How a nanobody meets a tryptophan-centered patch on CutA

A tryptophan gives this binding site its character: a broad aromatic side chain on a helix, with polar and charged neighbors. The target is the cation tolerance protein CutA from Idiomarina, and the binder is a nanobody, a single antibody domain that reaches its target mainly through three loops, CDR1, CDR2 and CDR3. Every structure and outcome here is computed, not measured, and any of the predicted effects on binding may be mistaken.

Target sequence: MTTPIRMVYTTTDDGEVADRLAKTMIERRLAACVKIVPKVSSYYRWEDKVQCDSEYWLVIKTHHWQVANLKQFISEQHNYDSPEFIVTEIVDGLESYLDWVEVQTKP
Starting nanobody: EVQLVESGGGLVQPGGSLRLSCAASGRTSGINTMGWFRQAPGKGRELVASIDKDGRDTYYPDSVEGRFTISRDNAKRMVYLQMNSLRAEDTAVYYCAANEYLRYGPPEIYWGQGTQVTVSS

Predicted complex (target, then binder):
């Protein structure tokens, strides 16, 4: 059992990019809400070495109907060539909040 | 300038099956998500199935999950809804819908004219 509401995550190292992506996603109804979490430490292996970067983490709420459009938007507008784009299901939530998310992302 | 034409509706007995088809024409390259909505008499329009461009990600509400299957053939520009184990409450006009990505503005939604499905003894 799940709702049609989706959580989407991406990251960027540029705060101005984070802000522009967030504002545009809301303006175009690709998302209902975007939170920007600054100064996350991202550890990963690259070319057989452990890296640590400081990034902005974008936490996005949207509707299944818009996920594919959001993915295309991020792939085209993100400053990384291969950005993180991960989608998770939301199984439950406050009904009025989930309805609000749907209203903000419905055509 | 995307046009959607549904077919396959009709009268069927409870427990029966129908397959709806939706043919898309025009500039379809920007279409990402497609789906089926239905509207029963006196009710609002409700999403019953959606499918992403690649056919990998689908969504169904609880009312139809396990009974309805959406599929997509991008080469033929077709979207299908296989409806099994039909119930009287599935009676509705079924609409095909397409969600188009636009680079410079909000996404755009296209609707078909609808096809009637009636489930009756």
């Amino acid at each position: 059992m799940t709702t049609p509401i989706r959580m989407v995550y991406t990251t960027t190292d540029d705060g101005e990019v984070a802000d522009r992506l967030a504002k545009t996603m809301i303006e175009r109804r690709l998302a209902a809400c975007v939170k920007i979490v600054p100064k996350v430490s991202s550890y990963y292996r690259w070319e057989d070495k452990v890296q640590c970067d400081s990034e902005y983490w974008l936490v996005i709420k949207t509707h299944h109907w818009q996920v594919a459009n959001l993915k295309q938007f991020i792939s085209e507008q993100h400053n990384y060539d291969s950005p993180e784009f991960i989608v998770t299901e939301i199984v439950d939530g406050l009904e009025s909040y989930l309805d609000w998310v749907e209203v903000q992302t419905k055509p | 300038e995307v046009q959607l034409v549904e077919s396959g509706g009709g009268l069927v007995q409870p427990g029966g099956s129908l397959r709806l088809s939706c043919a898309a024409s025009g500039r379809t390259s920007g279409i990402n998500t497609m789906g089926w909505f239905r509207q029963a008499p006196g009710k609002g329009r409700e999403l019953v199935a959606s499918i992403d461009k690649d056919g990998r990600d689908t969504y169904y509400p609880d009312s139809v999950e396990g009974r309805f299957t959406i599929s997509r053939d991008n080469a033929k520009r077709m979207v299908y809804l296989q409806m099994n184990s039909l119930r009287a409450e599935d009676t509705a006009v079924y609409y095909c819908a397409a969600n188009e990505y636009l680079r410079y503005g909000p996404p755009e939604i296209y609707w078909g004219q609808g096809t009637q499905v009636t489930v009756s003894s």

Numbers run sequentially along each chain. The tryptophan is the target's Trp65. Around it lie the target's His64, Gln66, Ala68, Asn69, Gln72, Phe73 and Glu76, with Arg28 and the chain end at Pro107 close by. The starting nanobody is the first current lead, and each candidate is compared with the lead of its moment.

The first candidate carries two edits, N32G in CDR1 and Y101W in CDR3. Can glycine replace asparagine while a larger aromatic replaces tyrosine?

Result: predicted affinity is much lower, and the current lead stays. In the lead, the binder's Asn32 packs against the target's Ala68 and hydrogen-bonds to Asn69 and Gln72; Gly32 only grazes Ala68. The binder's Tyr101 packs on Asn69, Gln72, Phe73 and Glu76 and hydrogen-bonds to Glu76. Trp101 loses Phe73 and that hydrogen bond, though its backbone gains one to Asn69. Glycine's lack of a side chain may contribute, but the edits are not separated.

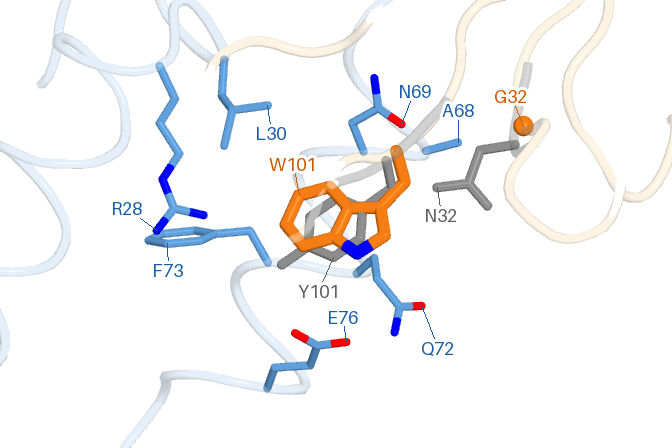
Y101W and N32G near the target's Asn69, Gln72, Phe73 and Glu76, with the old side chains gray, the new ones orange and the target's residues blue. Dashes in these pictures mark polar contacts in a single prediction; the text counts only contacts that most of the models share.

The next candidate makes both positions small and nonpolar: N32A in CDR1 and Y101A in CDR3. Is a methyl group enough at each?

Result: the pair is expected to be a far weaker binder, so the lead is kept. The model settles on no reliable arrangement, which means no new contacts can be read. At stake are Asn32's contacts with the target's Ala68, Asn69 and Gln72, and Tyr101's broad contact reaching Phe73 and Glu76. Alanine is probably too small to replace the tyrosine's surface, although the result belongs to both edits.

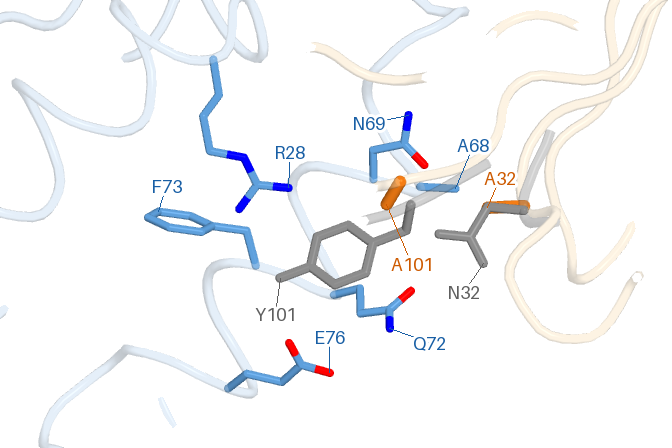
Y101A and N32A beside the target's Ala68, Asn69, Gln72, Phe73 and Glu76.

Now two CDR3 edits arrive together, R103N and P106D. One removes a positive charge and the other adds a negative one. What happens?

Result: the change is expected to reduce affinity, and the current lead remains. The binder's Arg103 forms a salt bridge with the target's Glu76, which Asn103 cannot make; the backbone hydrogen bond from position 103 to the target's Arg28 survives. Asp106 still packs on Arg28, as Pro106 does. The neighboring Pro107 stops packing on the target's Asn69, and that lost contact may be part of the cost. Neither edit can be blamed alone.

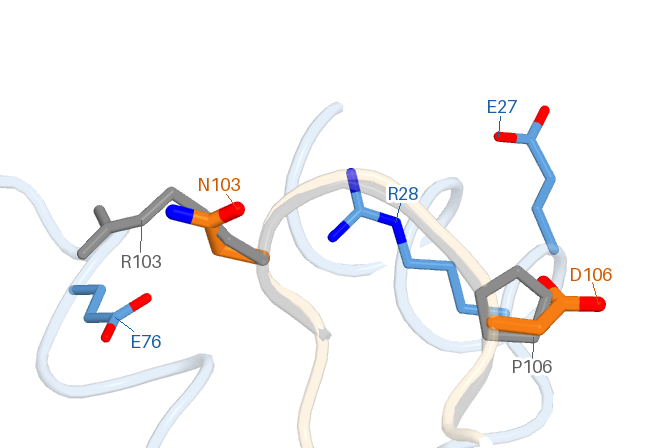
R103N and P106D near the target's Arg28 and Glu76.

Consider T58I in CDR2 with E100N in CDR3. Does trading a polar side chain for a greasy one, and a charged one for a neutral one, matter here?

Result: predicted affinity is essentially unchanged, and the lead is not replaced. Residue 58 of the binder makes only slight contact with the target's His64, before and after. Residue 100 likewise brushes the target's Asn69 in both versions. With so little contact at either position, a small effect is unsurprising.

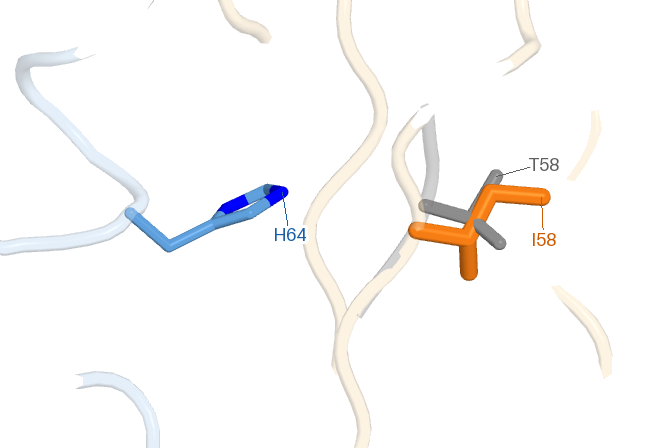
T58I near the target's His64.

This candidate places T33W in CDR1 and P106K in CDR3. Would a large aromatic and a long, positively charged side chain serve better than threonine and proline?

Result: the pair is expected to hurt badly, and the current lead stands. No dependable pose emerges for it. In the lead, the side chain of the binder's Thr33 hydrogen-bonds to the backbone of the target's Trp65 and packs on that residue, while Pro106 packs on the target's Arg28. Tryptophan is far larger than threonine and may not fit the same space, but the two edits cannot be told apart.

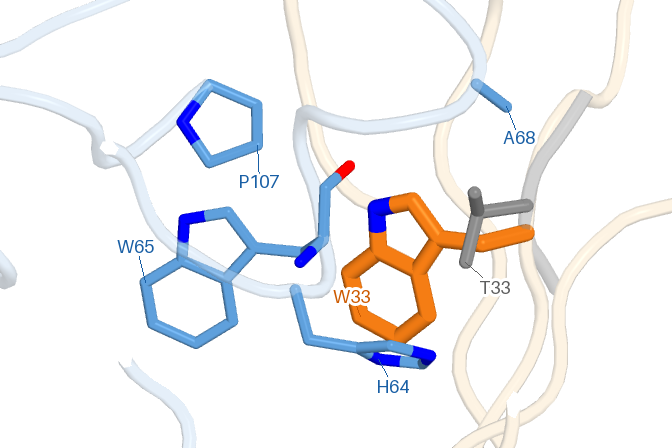
T33W near the target's His64, Trp65, Ala68 and Pro107.

Next come Y59R in CDR2 and Y101F in CDR3. One tyrosine becomes a charged chain; the other keeps its ring but loses its hydroxyl. Is that tolerable?

Result: predicted affinity is far lower, leaving the lead in place. Again the model gives no trustworthy placement. The binder's Tyr59 had packed on the target's Thr3, Pro4 and His64, and Tyr101 had combined packing with a hydrogen bond to Glu76. Phenylalanine has no hydroxyl with which to keep that bond, a possible contributor, but the separate costs of the edits are unknown.

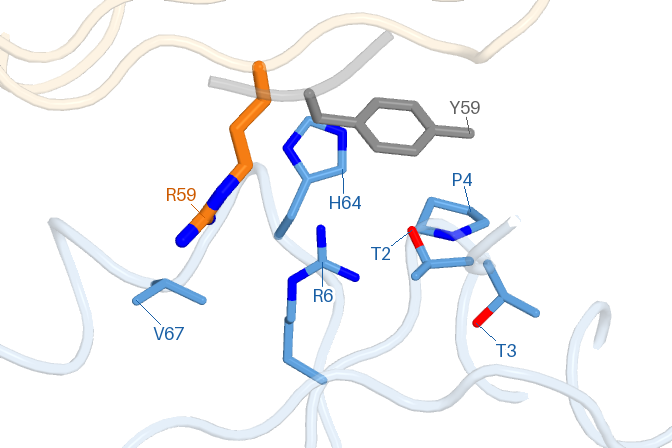
Y59R near the target's Thr3, Pro4, Arg6 and His64.

Here Y59N is tested alone in CDR2. Can a smaller polar side chain do this tyrosine's work?

Result: it is expected to be a weaker binder, and the current lead is retained. Asn59 still packs on the target's Pro4 and His64 and gains a hydrogen bond to Arg6, but it loses Thr3. The likely reason is that asparagine offers less surface than tyrosine, and the new polar contact does not make up the difference.

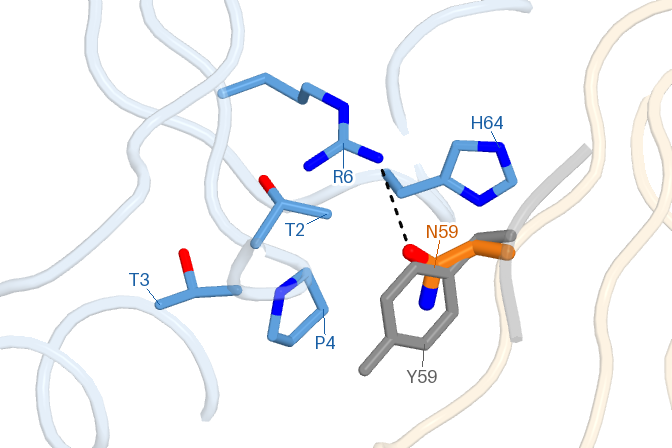
Y59N beside the target's Thr3, Pro4, Arg6 and His64.

A single CDR3 edit follows, Y101K. With an acidic residue in the target's site, could lysine's positive charge stand in for the aromatic ring?

Result: this edit is expected to reduce affinity greatly, and the lead is unchanged. No convincing pose appears, so a lysine contact with the target's Glu76 cannot be claimed. What the binder gives up is Tyr101's packing on Asn69, Gln72, Phe73 and Glu76, plus its hydrogen bond to Glu76. Lysine has no aromatic ring, and its charge apparently does not compensate.

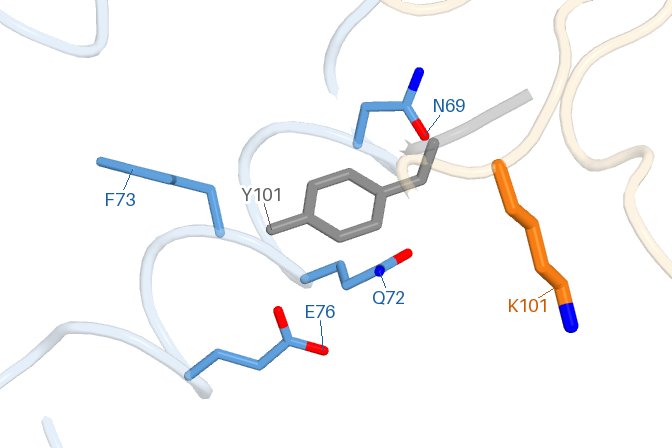
Y101K near the target's Asn69, Gln72, Phe73 and Glu76.

The following candidate joins M34I in CDR1 to I109W in CDR3. Does more aromatic bulk pay off beside a tryptophan-centered site?

Result: predicted affinity is lower, and the current lead stays. Trp109 packs on the target's Trp65 and Pro107 just as Ile109 does. Elsewhere, though, the binder's Thr33 loses its hydrogen bond to Trp65's backbone, and Ser50 and Ala97 stop packing on Trp65; Leu47 gains contact there. The larger side chain may disturb its neighbors. Residue 34 goes from slight contact with Trp65 to none that lasts, and its share is unresolved.

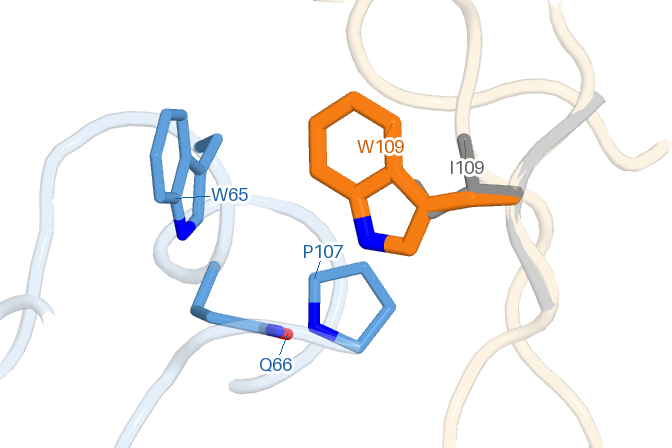
I109W near the target's Trp65, Gln66 and Pro107.

Now I31V in CDR1 is paired with Y104D in CDR3. What does a slightly smaller nonpolar residue do alongside an aromatic-to-acid change?

Result: predicted affinity is higher, so both edits are carried into the new current lead. Residue 31 has no stable target contact in either version. Residue 104 only skims the target's Arg28 before and after, while the binder's Leu47 gains packing on Trp65. A negative charge near positively charged Arg28 could help, but the contacts do not prove it, and the edits were not tested separately.

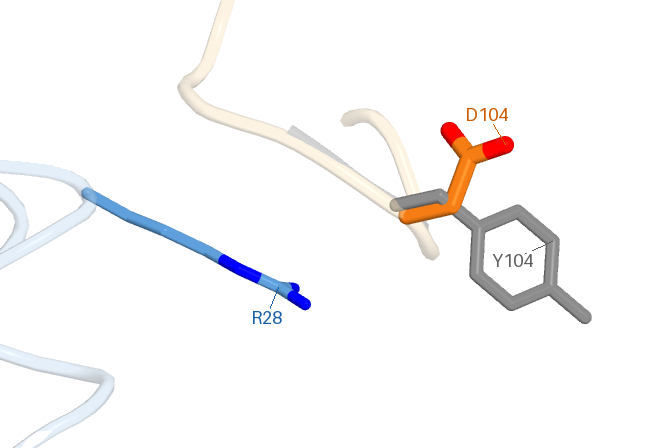
Y104D near the target's Arg28.

On this updated lead, I109V is tried alone in CDR3. Does trimming a nonpolar side chain cost anything?

Result: the edit is expected to enhance affinity, and Val109 joins the current lead. Like Ile109, Val109 packs on the target's Trp65 and Pro107. The binder's Leu47 gives up its contact with Trp65, so the contacts do not explain the gain. Valine's smaller size may simply suit this space better.

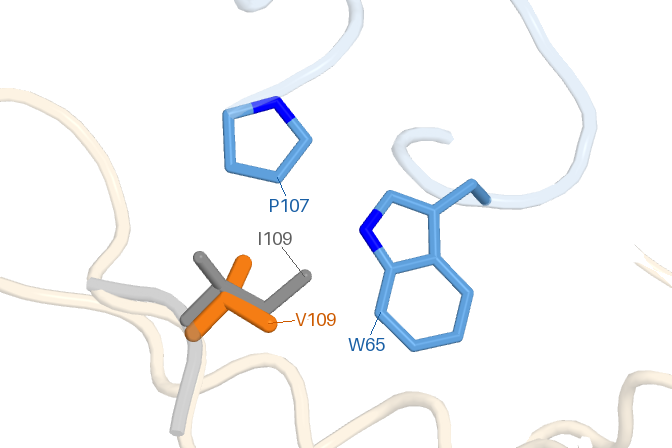
I109V beside the target's Trp65 and Pro107.

Two CDR3 edits come next, P107H and V109Y. Both bring in ring-bearing side chains with polar groups. Do the new possibilities outweigh what is replaced?

Result: the pair is expected to hurt, and the lead with Pro107 and Val109 remains. Tyr109 keeps packing on the target's Trp65 and Pro107 and adds a hydrogen bond to Gln66. His107, however, has no lasting target contact, whereas the binder's Pro107 packs on Leu30 and Asn69. That lost packing plausibly outweighs the new hydrogen bond, though the pairing leaves the balance uncertain.

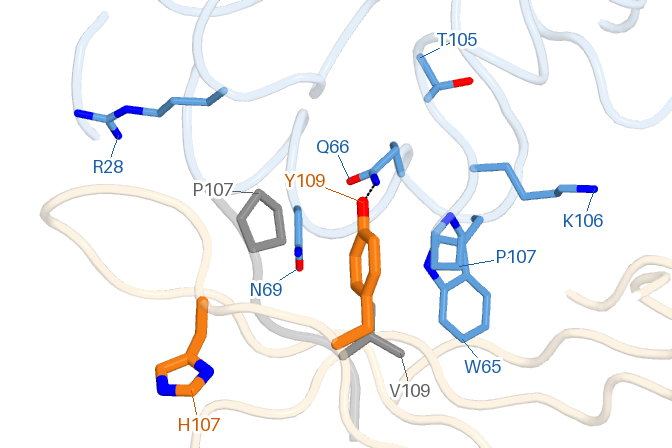
V109Y and P107H near the target's Trp65, Gln66, Asn69 and Pro107.

The edit Y101K returns, now in the altered CDR3 of the current lead. Does the new setting change lysine's prospects?

Result: it is again expected to be a much weaker binder, and the lead keeps Tyr101. This time a pose can be read: Lys101 merely touches the target's Asn69 and Gln72, with no contact to Phe73 or Glu76. Some contacts appear nearby, including one from the binder's Leu102 to Leu30, but Asn32 loses its hydrogen bond to Gln72, Asn99 loses its bond to Asn69, and Val109 no longer packs on Trp65. Lysine's lack of an aromatic surface fits this result.

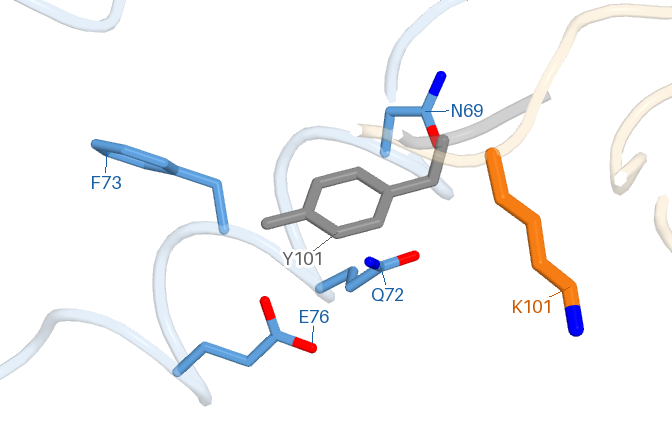
Y101K, on the updated lead, near the target's Asn69, Gln72, Phe73 and Glu76.

Next, N99R and Y101I change two CDR3 positions at once, putting a long charged chain at one and a nonpolar chain at the other. Can they hold the site together?

Result: predicted affinity falls sharply, and the current lead is kept. No reliable pose is found. The side chain of the binder's Asn99 hydrogen-bonds to the backbone of the target's Trp65, and the residue also packs on Trp65 and hydrogen-bonds to Gln66 and Asn69. Tyr101 contributes its usual broad contact. Isoleucine has neither ring nor hydroxyl, which may matter, but the damage cannot be divided between the edits.

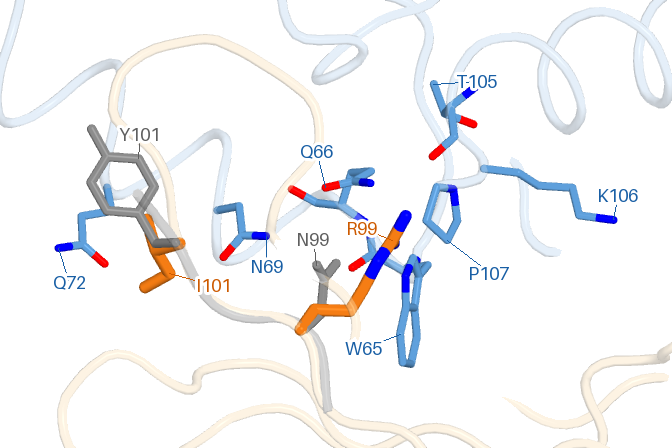
Y101I and N99R laid onto the earlier design's pose, near the target's Trp65, Gln66, Asn69 and Gln72.

Consider P106Q alone, in CDR3. Is a flexible polar side chain a fair exchange for proline?

Result: the edit is expected to reduce affinity, so Pro106 stays in the lead. Gln106 still packs on the target's Arg28, so the direct contact is not what is missing. Instead, the binder's Pro107 loses its packing on Leu30 and Asn69. The backbone hydrogen bond to Arg28 disappears at residue 103 and one appears at Asp104. The loss of Pro107's nonpolar contact is a plausible cause.

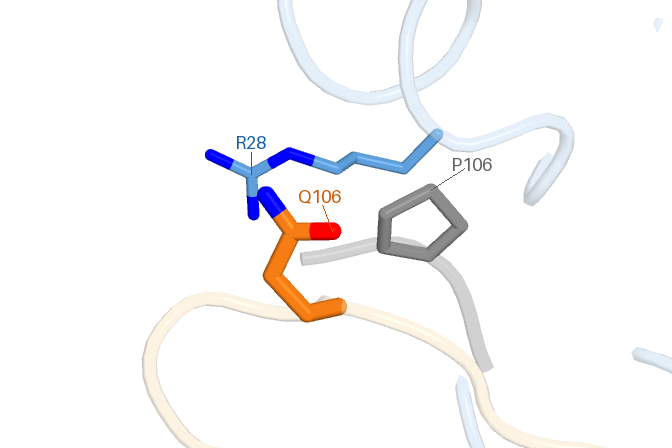
P106Q beside the target's Arg28.

This candidate combines R103Y and V109T, both in CDR3. What follows from exchanging a charge for a ring and a nonpolar side chain for a polar one?

Result: predicted affinity holds about level, and the current lead is not replaced. Tyr103 keeps the backbone hydrogen bond to the target's Arg28 and adds packing on Glu76. Thr109 keeps Pro107 but swaps packing on Trp65 for a hydrogen bond to it. These gains and losses may roughly cancel, though the pair cannot show each edit's effect.

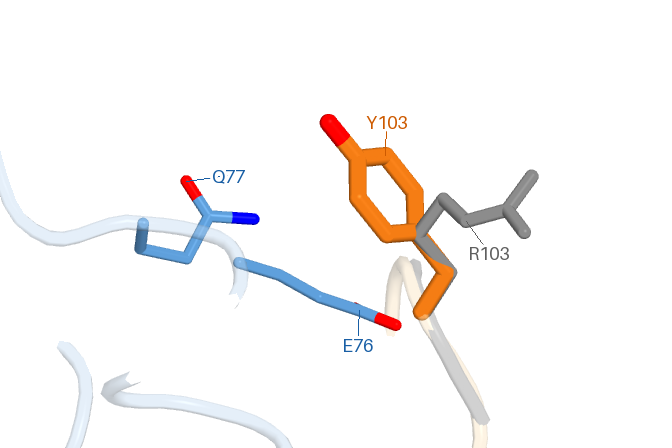
R103Y near the target's Glu76 and Gln77.

Now S50H in CDR2 meets N99Y in CDR3. Would two larger, ring-bearing side chains improve the fit around Trp65?

Result: the pair is expected to be a far weaker binder, and the lead stands. The model offers no confident arrangement. The binder's Ser50 had hydrogen-bonded to the target's His64, and Asn99 had joined Trp65, Gln66 and Asn69. Both replacements are considerably larger, and crowding is a possible reason, but which edit does more harm is unknown.

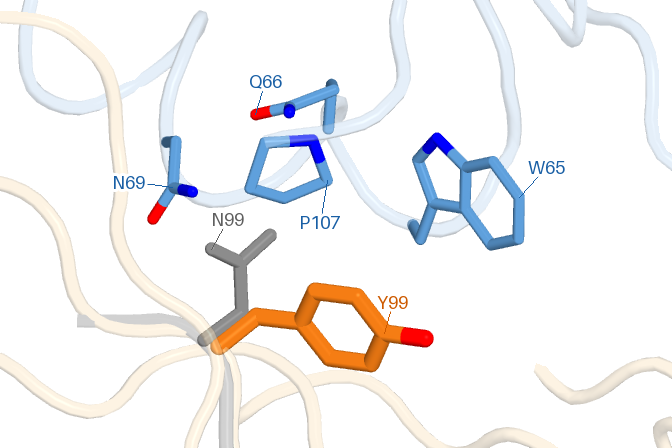
N99Y near the target's Trp65, Gln66, Asn69 and Pro107.

Take R103P alone, again in CDR3. Does the interface need this arginine's long, charged side chain?

Result: predicted affinity barely moves, so the current lead keeps Arg103. In this lead the modelled contact is a backbone hydrogen bond to the target's Arg28, without the salt bridge to Glu76 seen at the start. Pro103 keeps that backbone bond. Since the main contact does not depend on the side chain, the neutral outcome makes sense.

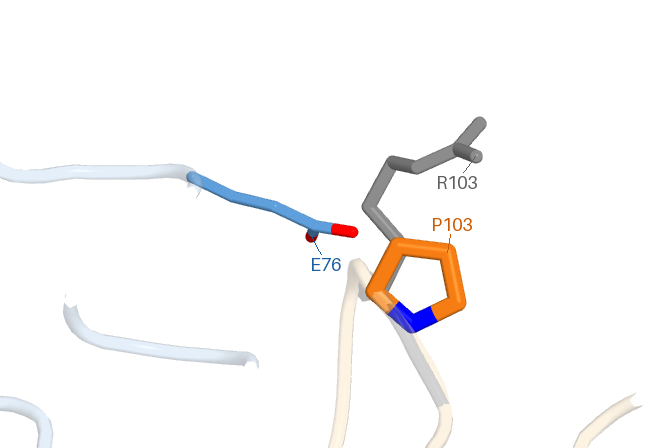
R103P near the target's Glu76.

Finally for CDR1, G30N is combined with N32L. Can a nonpolar side chain at position 32 make up for lost hydrogen bonds?

Result: predicted affinity is higher, and both edits enter the current lead. Leu32 keeps packing on the target's Ala68 and adds packing on Gln72, while Asn32's hydrogen bonds to Asn69 and Gln72 are gone. The binder's Thr33 also loses its hydrogen bond to Trp65's backbone. Asn30, like Gly30, makes no lasting contact. Leucine's nonpolar surface may suit Ala68, but the gain belongs to the pair.

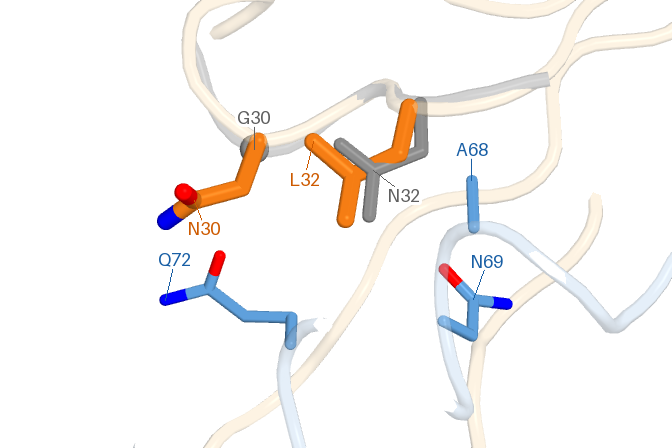
N32L and G30N near the target's Ala68, Asn69 and Gln72.

This lead is the overall best. It carries G30N, I31V, N32L, Y104D and I109V, and is predicted to bind far more strongly than the starting nanobody. The modelled interface is confident, and it again shows the salt bridge between the binder's Arg103 and the target's Glu76.

Final nanobody: EVQLVESGGGLVQPGGSLRLSCAASGRTSNVLTMGWFRQAPGKGRELVASIDKDGRDTYYPDSVEGRFTISRDNAKRMVYLQMNSLRAEDTAVYYCAANEYLRDGPPEVYWGQGTQVTVSS

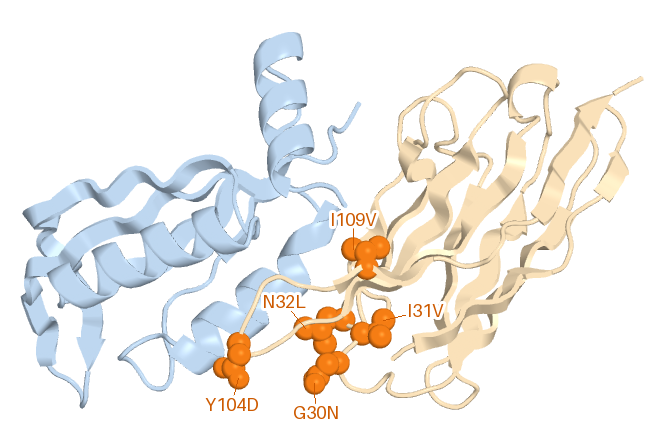
The whole final complex, with the target pale blue, the binder pale orange and the side chains that differ from the start as orange spheres.

What does this target want from a binder? The predictions most clearly favor tyrosine at 101, where ring and hydroxyl together serve the target's Asn69, Gln72, Phe73 and Glu76. Lysine there is strongly unfavorable on its own in two settings, and every other replacement tried came in a losing pair. Tyrosine also suits position 59, against Thr3, Pro4 and His64; asparagine alone is worse.

Around Trp65, the predictions favor a compact nonpolar residue at 109: valine does better than isoleucine in a direct test. Tryptophan and tyrosine appear only in losing pairs, and threonine in a neutral one. Asn99, Thr33 and Ser50 are worth keeping for their contacts with Trp65 or His64, but their replacements were tested only in pairs, so their individual importance is less certain.

Proline is favored at 106, since glutamine alone lowers predicted affinity. Keeping Pro107 also looks sensible for its contacts with Leu30 and Asn69, though its one replacement came with another edit. Position 103 is more forgiving: its backbone bond to Arg28 survives replacement by proline with little predicted change.

Leucine at 32 and aspartate at 104 look promising against Ala68 and Arg28 respectively, but each arrived with a partner edit. Positions 58 and 100 tolerate their paired changes. Overall, the predictions favor keeping the aromatic anchors and fitting compact side chains around Trp65, and they advise against assuming that extra bulk, charge or one new hydrogen bond will repay lost packing.